Designing a nanobody against octopus domain-binding glutamic acid-rich 3

Target sequence: MPVILYSTSVSGCRATKKKIESIKTVLNSKNIEFTEIDISKDVEDKNKMRSLCGNEAALPPQLFNEEEYLGDYDLFYEAVEAQDVKKFLKLE

Starting nanobody, numbered sequentially along the chain: QVQLVETGGGLVQPGGSLRLSCTASGFTVSDYNMTWYRQAPGKQRELVAVILSYGDRTNYTDSVRGRFTISRDNTKNMVYLQMNSLKPEDTAVYYCNVQRYNSWGQGTQVTVSS

A model of the two together, with the target as the first chain:
Amino acid sequence: MPVILYSTSVSGCRATKKKIESIKTVLNSKNIEFTEIDISKDVEDKNKMRSLCGNEAALPPQLFNEEEYLGDYDLFYEAVEAQDVKKFLKLE
Amino acid sequence: QVQLVETGGGLVQPGGSLRLSCTASGFTVSDYNMTWYRQAPGKQRELVAVILSYGDRTNYTDSVRGRFTISRDNTKNMVYLQMNSLKPEDTAVYYCNVQRYNSWGQGTQVTVSS
Repeated sequence: MPVILYSTSVSGCRATKKKIESIKTVLNSKNIEFTEIDISKDVEDKNKMRSLCGNEAALPPQLFNEEEYLGDYDLFYEAVEAQDVKKFLKLE
Repeated sequence: QVQLVETGGGLVQPGGSLRLSCTASGFTVSDYNMTWYRQAPGKQRELVAVILSYGDRTNYTDSVRGRFTISRDNTKNMVYLQMNSLKPEDTAVYYCNVQRYNSWGQGTQVTVSS
């Protein structure tokens, strides 16, 4: 499954939790399979997310196709509004 | 073969401008995220600017925001970094990178000296 969602289960921010749930809801509704990686469970996963983003301060949610960074929630949402999600995810 | 070649570096006075170019071969620049990084002597390589494949969204490190502009020309398969209002702290080797393949060019030296 090439689509990867980096998330966190231990955020004190309701907006972060809502963004993660929104992404998962859209992916599930479109029957798009994905791997979820919870960065709160392993510091190496956080480090890998940040390294692949090219940003040492990056925070979840972040979307990837394998090791290619696709964007954050805001860009994903723009793709949803444009009805362009599969192209955004590099599935077409 | 994936290849990236940076050009356009040089010596410039503070307040000056340079335009860096990155010529890509072996892949189509519009299909992938393209990034400019820089490395100053004795420092780690740092992200300067990125242009995402989707929607041509751009982002910049804070120290260059408002002064540098990343762009690409899909017909020439090139990526650019327009650098304005240059400062001595911008002195570095600048690298073009395609994230999907983790491929880098040789770099081009930018020196800003009073």

All structures and binding outcomes here are computer predictions rather than measurements.

1. Q: How would Arg100Tyr/Tyr101Leu, in the binder's CDR3, change the interaction with the target? A: It is predicted to weaken it. Binder Arg100 forms a salt bridge with target Glu66, while Tyr101 has no steady contact. The edited binder cannot be placed reliably, so losing the bridge is only a possible cause. The starting design remains the parent sequence, the best so far and the basis for the next edits.

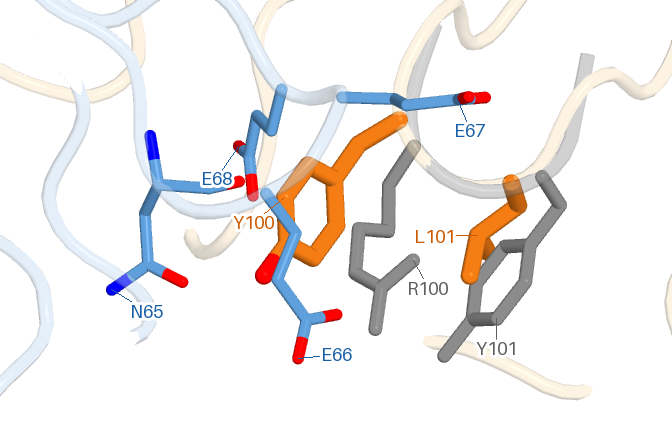
Arg100Tyr/Tyr101Leu is overlaid on the parent pose near target Glu66, Glu67 and Glu68, with old side chains gray, new ones orange and target residues blue. Throughout, dashed lines are the polar contacts of just the one model drawn; the discussion ignores those that don't recur across predictions.

2. Q: Does Thr28Ala/Leu52Tyr/Arg100Tyr, spanning all three CDRs, make the binder–target association less stable? A: No, the modelled association becomes more stable. Binder Leu52 only grazes the target, whereas Tyr52 rests against target Leu75. Tyr100 trades the Glu66 salt bridge for packing against target Glu67 and Glu68, and position 28 has no steady contact either way. Elsewhere, binder Tyr32, Tyr37 and Arg57 gain contacts, while Leu47 and Ser53 lose some. No single edit can take the credit, and all three enter the parent sequence.

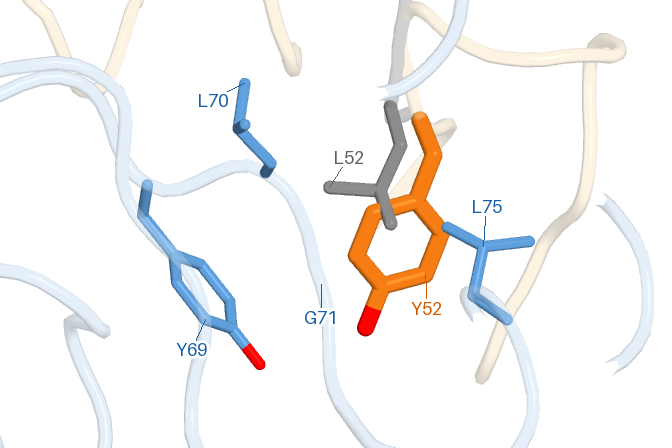
Leu52Tyr is shown with target Tyr69, Leu70, Gly71 and Leu75.

3. Q: Is the Asp31Trp/Gln99Asn design worth synthesizing if my goal is tighter binding? A: Yes, the prediction suggests it is. Binder position 31, in CDR1, keeps its backbone hydrogen bond to target Lys90. In CDR3, Gln99 and the shorter Asn99 both hydrogen-bond to the backbone of target Cys53. These unchanged contacts do not explain the gain. Both edits are carried forward.

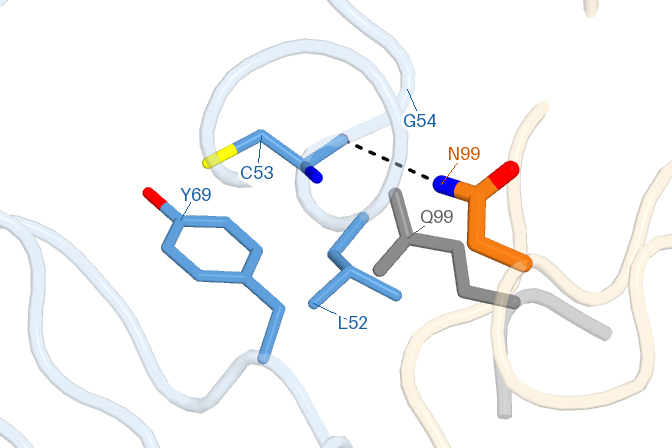
Gln99Asn is shown with target Leu52, Cys53, Gly54 and Tyr69.

4. Q: Compared with the parent sequence, does the Tyr101Leu version have improved binding? A: Yes, predicted binding improves, and the edit is kept. Neither side chain at this CDR3 position touches the target steadily, so the contacts offer no reason. The same edit belongs to the losing pair in design 1, which shows that a combined result need not hold for each part.

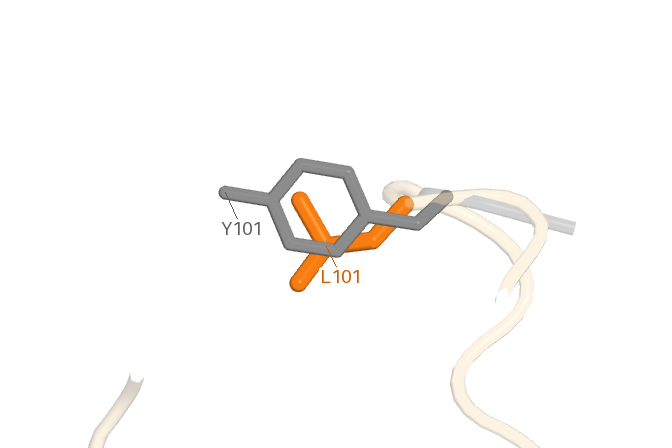
Tyr101Leu is shown with no target residue near enough to draw.

5. Q: How would Tyr54Arg/Arg57Phe, in CDR2, change the interaction with the target? A: It is expected to weaken it greatly. Binder Tyr54 nestles against target Leu75, Ala79, Asp84 and Phe88 and hydrogen-bonds to Asp84. Binder Arg57 lies on Leu75 and forms a salt bridge with target Glu78. The design has no dependable pose, plausibly because it puts charge on a largely nonpolar patch and removes a charge pair. Neither edit is kept.

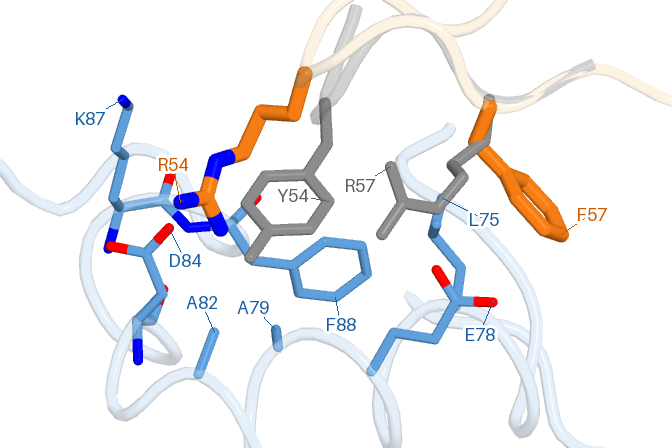
Tyr54Arg/Arg57Phe is overlaid on the parent pose near target Leu75, Glu78, Asp84 and Phe88.

6. Q: Does Tyr100Leu, in CDR3, make the association less stable? A: Yes, the computed association becomes far less stable. Binder Tyr100 lies against target Glu67 and Glu68, and with leucine no clear binding arrangement emerges. A broad, flat ring may cover the glutamates' carbon chains better than a branched side chain does. Tyr100 stays.

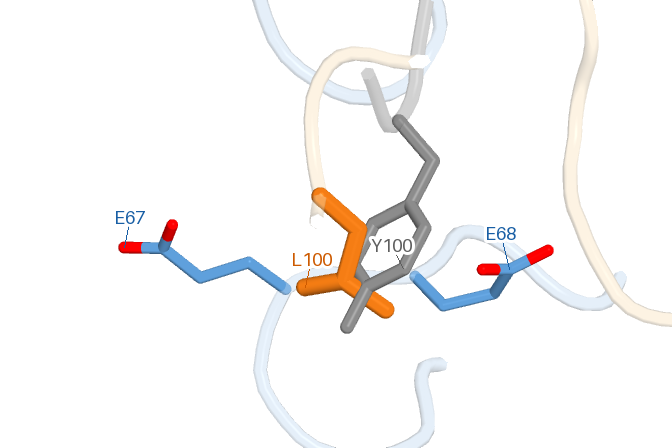
Tyr100Leu is shown with target Glu67 and Glu68.

7. Q: Is Ser53Asp, in CDR2, worth synthesizing for tighter binding? A: No, it is predicted to bind much worse. Binder Ser53 just brushes target Lys90. Aspartate could in principle pair with that lysine, yet the design cannot be positioned with confidence. The cost of burying a charge, or repulsion from nearby target Glu68, may be responsible. The parent sequence stands.

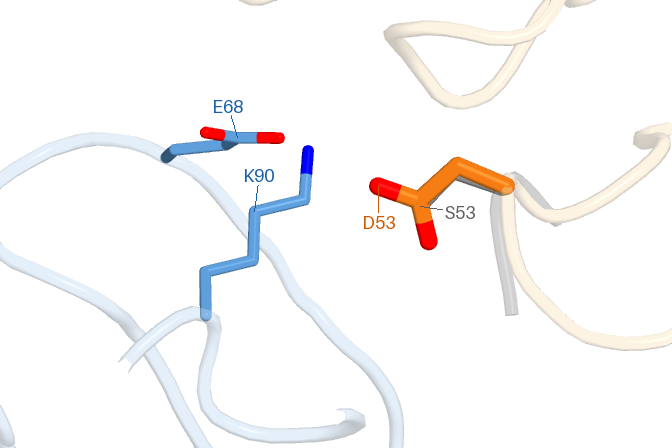
Ser53Asp is overlaid on the parent pose near target Glu68 and Lys90.

8. Q: Against the parent sequence, does Tyr54Ile improve binding? A: No, predicted binding declines sharply, and the pose becomes uncertain. Isoleucine is hydrophobic, but it lacks both the ring that this CDR2 tyrosine sets against target Leu75, Ala79 and Phe88 and a hydroxyl for target Asp84. Nonpolar character alone seems insufficient, and Tyr54 stays.

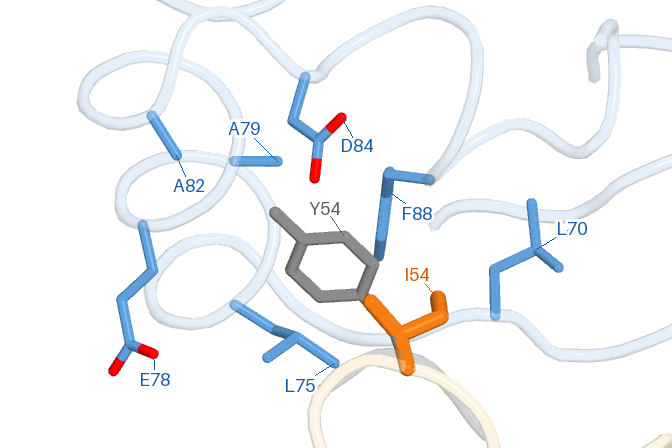
Tyr54Ile is overlaid on the parent pose near target Leu75, Ala79, Asp84 and Phe88.

9. Q: How would Ser53Tyr change the interaction with the target? A: It likely would not change its predicted strength. Where the CDR2 serine only skims target Lys90, tyrosine packs against Phe88 and Lys90 and hydrogen-bonds to the backbone of target Lys87. The added contacts bring no clear gain, for reasons the structure does not reveal, so the edit is not adopted.

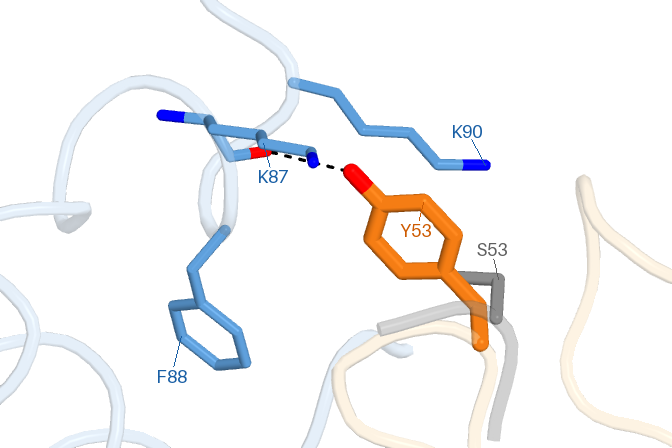
Ser53Tyr is shown with target Lys87, Phe88 and Lys90.

10. Q: Does Asn99Met, in CDR3, make the association less stable? A: Yes, it is modelled as less stable. In the current parent, binder Asn99 lightly touches target Leu52, Cys53 and Gly54, while methionine packs against Gly54. This stretch of target backbone may prefer an amide that can hydrogen-bond over a longer, nonpolar chain. Asn99 is retained.

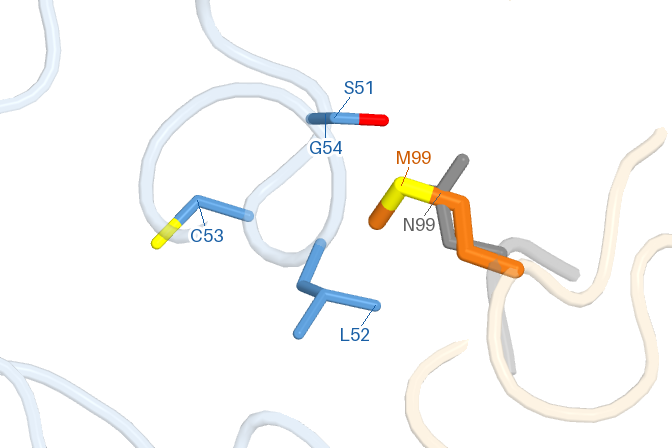
Asn99Met is shown with target Ser51, Leu52, Cys53 and Gly54.

11. Q: Is Ser53Trp worth synthesizing if I want tighter binding? A: Yes, it is expected to bind more tightly. Serine's glancing contact in CDR2 gives way to packing against target Lys87, Phe88 and Lys90. The large indole probably suits the phenyl ring and the lysines' carbon chains, covering them more fully than tyrosine can. Binder Asn99 also gains hydrogen bonds to the backbone of target Ser51 and Leu52. This design becomes the parent sequence.

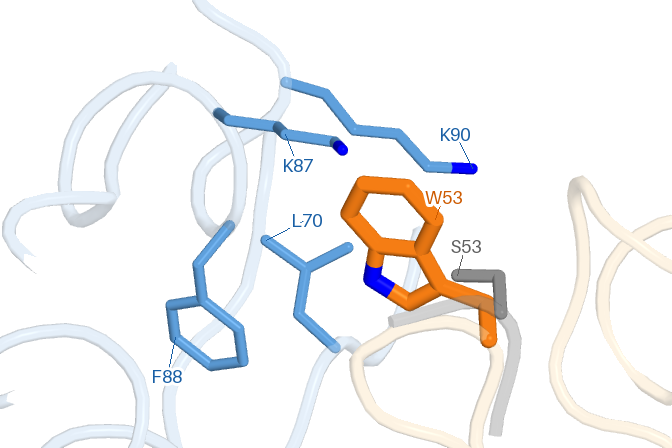
Ser53Trp is shown with target Leu70, Lys87, Phe88 and Lys90.

12. Q: Compared with the parent sequence, does the Trp53Arg version bind better? A: No, computed binding declines steeply. Binder Trp53 sits against target Lys87, Phe88 and Lys90, while the arginine design has no trustworthy placement. Arginine is also large, but it probably suffers from losing the ring and bringing positive charge near two lysines. The edit is dropped.

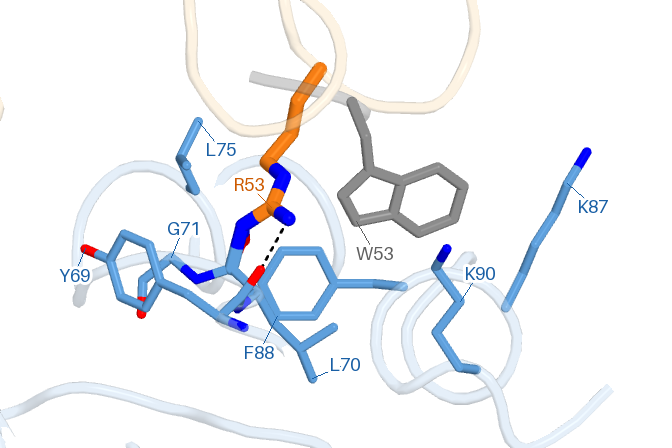
Trp53Arg is shown with target residues including Leu70, Lys87, Phe88 and Lys90.

13. Q: How would Asn33Gly/Tyr52Lys, in CDR1 and CDR2, change the interaction? A: It would weaken it greatly, according to the prediction. Binder Asn33 hydrogen-bonds to the backbone of target Tyr69, and binder Tyr52 covers target Tyr69, Gly71 and Leu75. Glycine removes the amide, and lysine brings charge to an uncharged surface. Either could explain why the pose is left unresolved, and neither edit is kept.

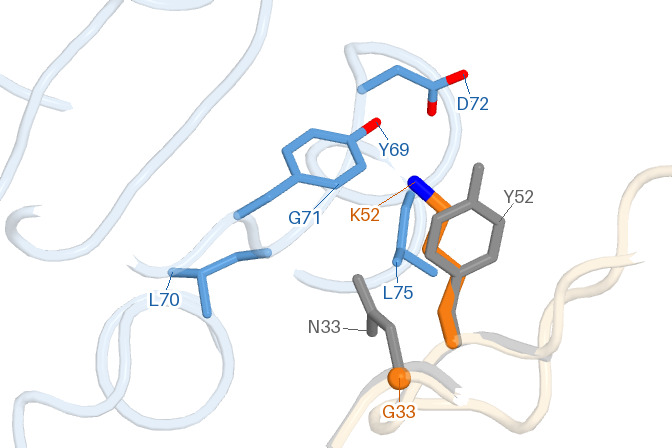
Asn33Gly/Tyr52Lys is overlaid on the parent pose near target Tyr69, Gly71 and Leu75.

14. Q: Does Tyr100Arg, restoring the original CDR3 residue, make the association less stable? A: Yes, predicted stability falls a long way. Arginine regains the salt bridge with target Glu66 and packs against Glu68, but no longer against Glu67. Binder Asn99 also loses its hydrogen bonds to target Ser51 and Leu52. Even beside these acidic residues, the ring's fit appears to matter more than opposite charge. Tyr100 stays.

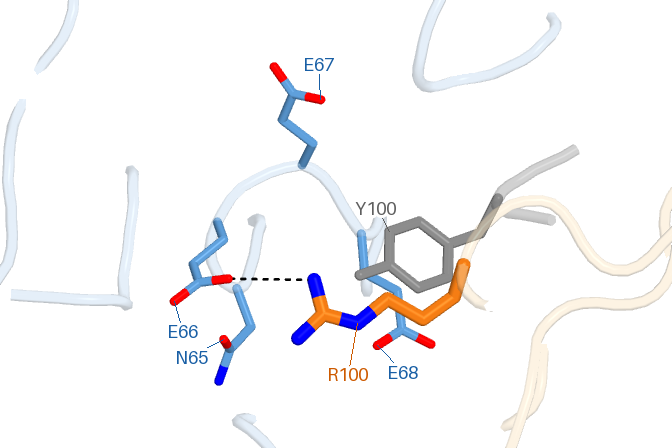
Tyr100Arg is shown with target Asn65, Glu66, Glu67 and Glu68.

15. Q: Is Tyr54Arg/Tyr100Val worth synthesizing for tighter binding? A: No, it is expected to bind far worse. The binder gives up the CDR2 ring beside target Leu75, Asp84 and Phe88 and the CDR3 ring beside target Glu67 and Glu68, and no convincing pose remains. Designs 6 and 8 suggest that both losses could matter, though their shares cannot be separated. The parent sequence is unchanged.

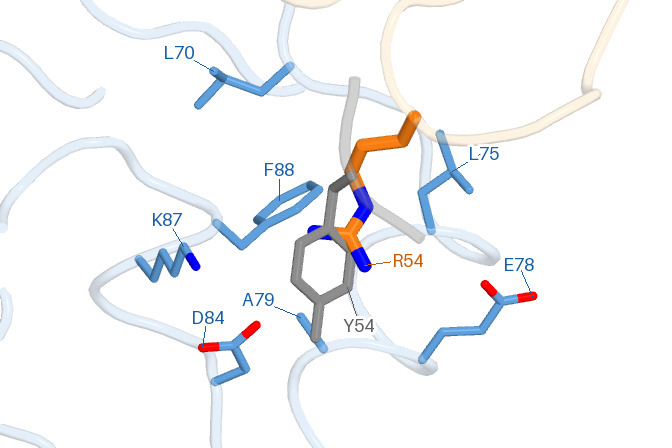
Tyr54Arg is shown with target residues including Leu75, Ala79, Asp84 and Phe88.

16. Q: Relative to the parent sequence, does Trp53Gly improve binding? A: No, modelled binding declines severely, and the binder's position is unclear. Glycine has no side chain to replace the indole against target Lys87, Phe88 and Lys90, and it may also loosen CDR2. Trp53 is retained.

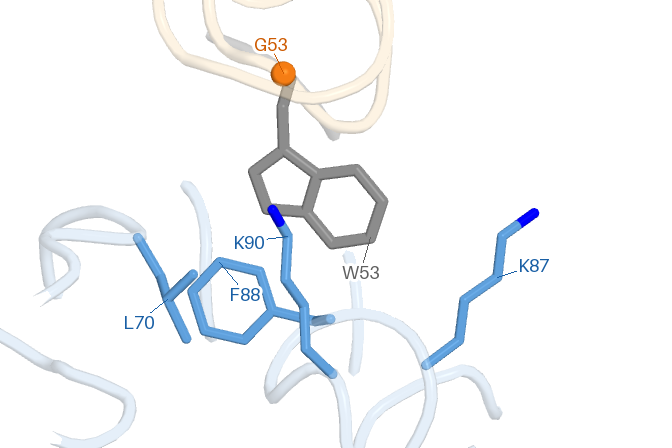
Trp53Gly is overlaid on the parent pose near target Leu70, Lys87, Phe88 and Lys90.

The best overall is design 11, which carries Thr28Ala/Asp31Trp/Leu52Tyr/Ser53Trp/Gln99Asn/Arg100Tyr/Tyr101Leu. It has a confidently modelled interface and is predicted to bind far better than the starting nanobody.

Final sequence: QVQLVETGGGLVQPGGSLRLSCTASGFAVSWYNMTWYRQAPGKQRELVAVIYWYGDRTNYTDSVRGRFTISRDNTKNMVYLQMNSLKPEDTAVYYCNVNYLNSWGQGTQVTVSS

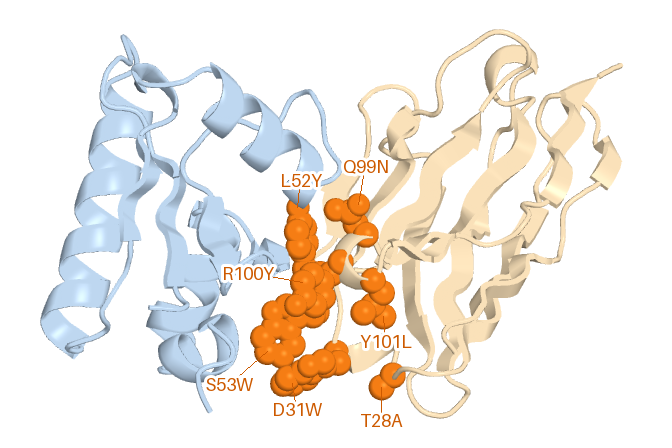
The whole final complex shows the target in pale blue and the binder in pale orange, with side chains that differ from the start as orange spheres.

Against this target, the predictions favor an aromatic CDR2. Binder Tyr52 covers target Tyr69, Gly71 and Leu75, and binder Trp53 lies against target Lys87, Phe88 and Lys90. Binder Tyr54 fits the target's Leu75, Ala79 and Phe88 patch while hydrogen-bonding to Asp84, and nearby binder Arg57 pairs with target Glu78. In CDR3 they favor tyrosine at 100 against target Glu67 and Glu68, a small amide at 99 for the target backbone, and leucine over tyrosine at 101, despite its lack of steady contact.

Binder Trp31, Asn33 and framework Tyr37 add hydrogen bonds to target Lys90, Tyr69 and Gly54 respectively, while binder Tyr32 and Leu47 add packing, though none is tested alone. The predictions disfavor charge or glycine at 53, methionine at 99, and loss of the ring at 54 or 100, even when the replacement offers a salt bridge.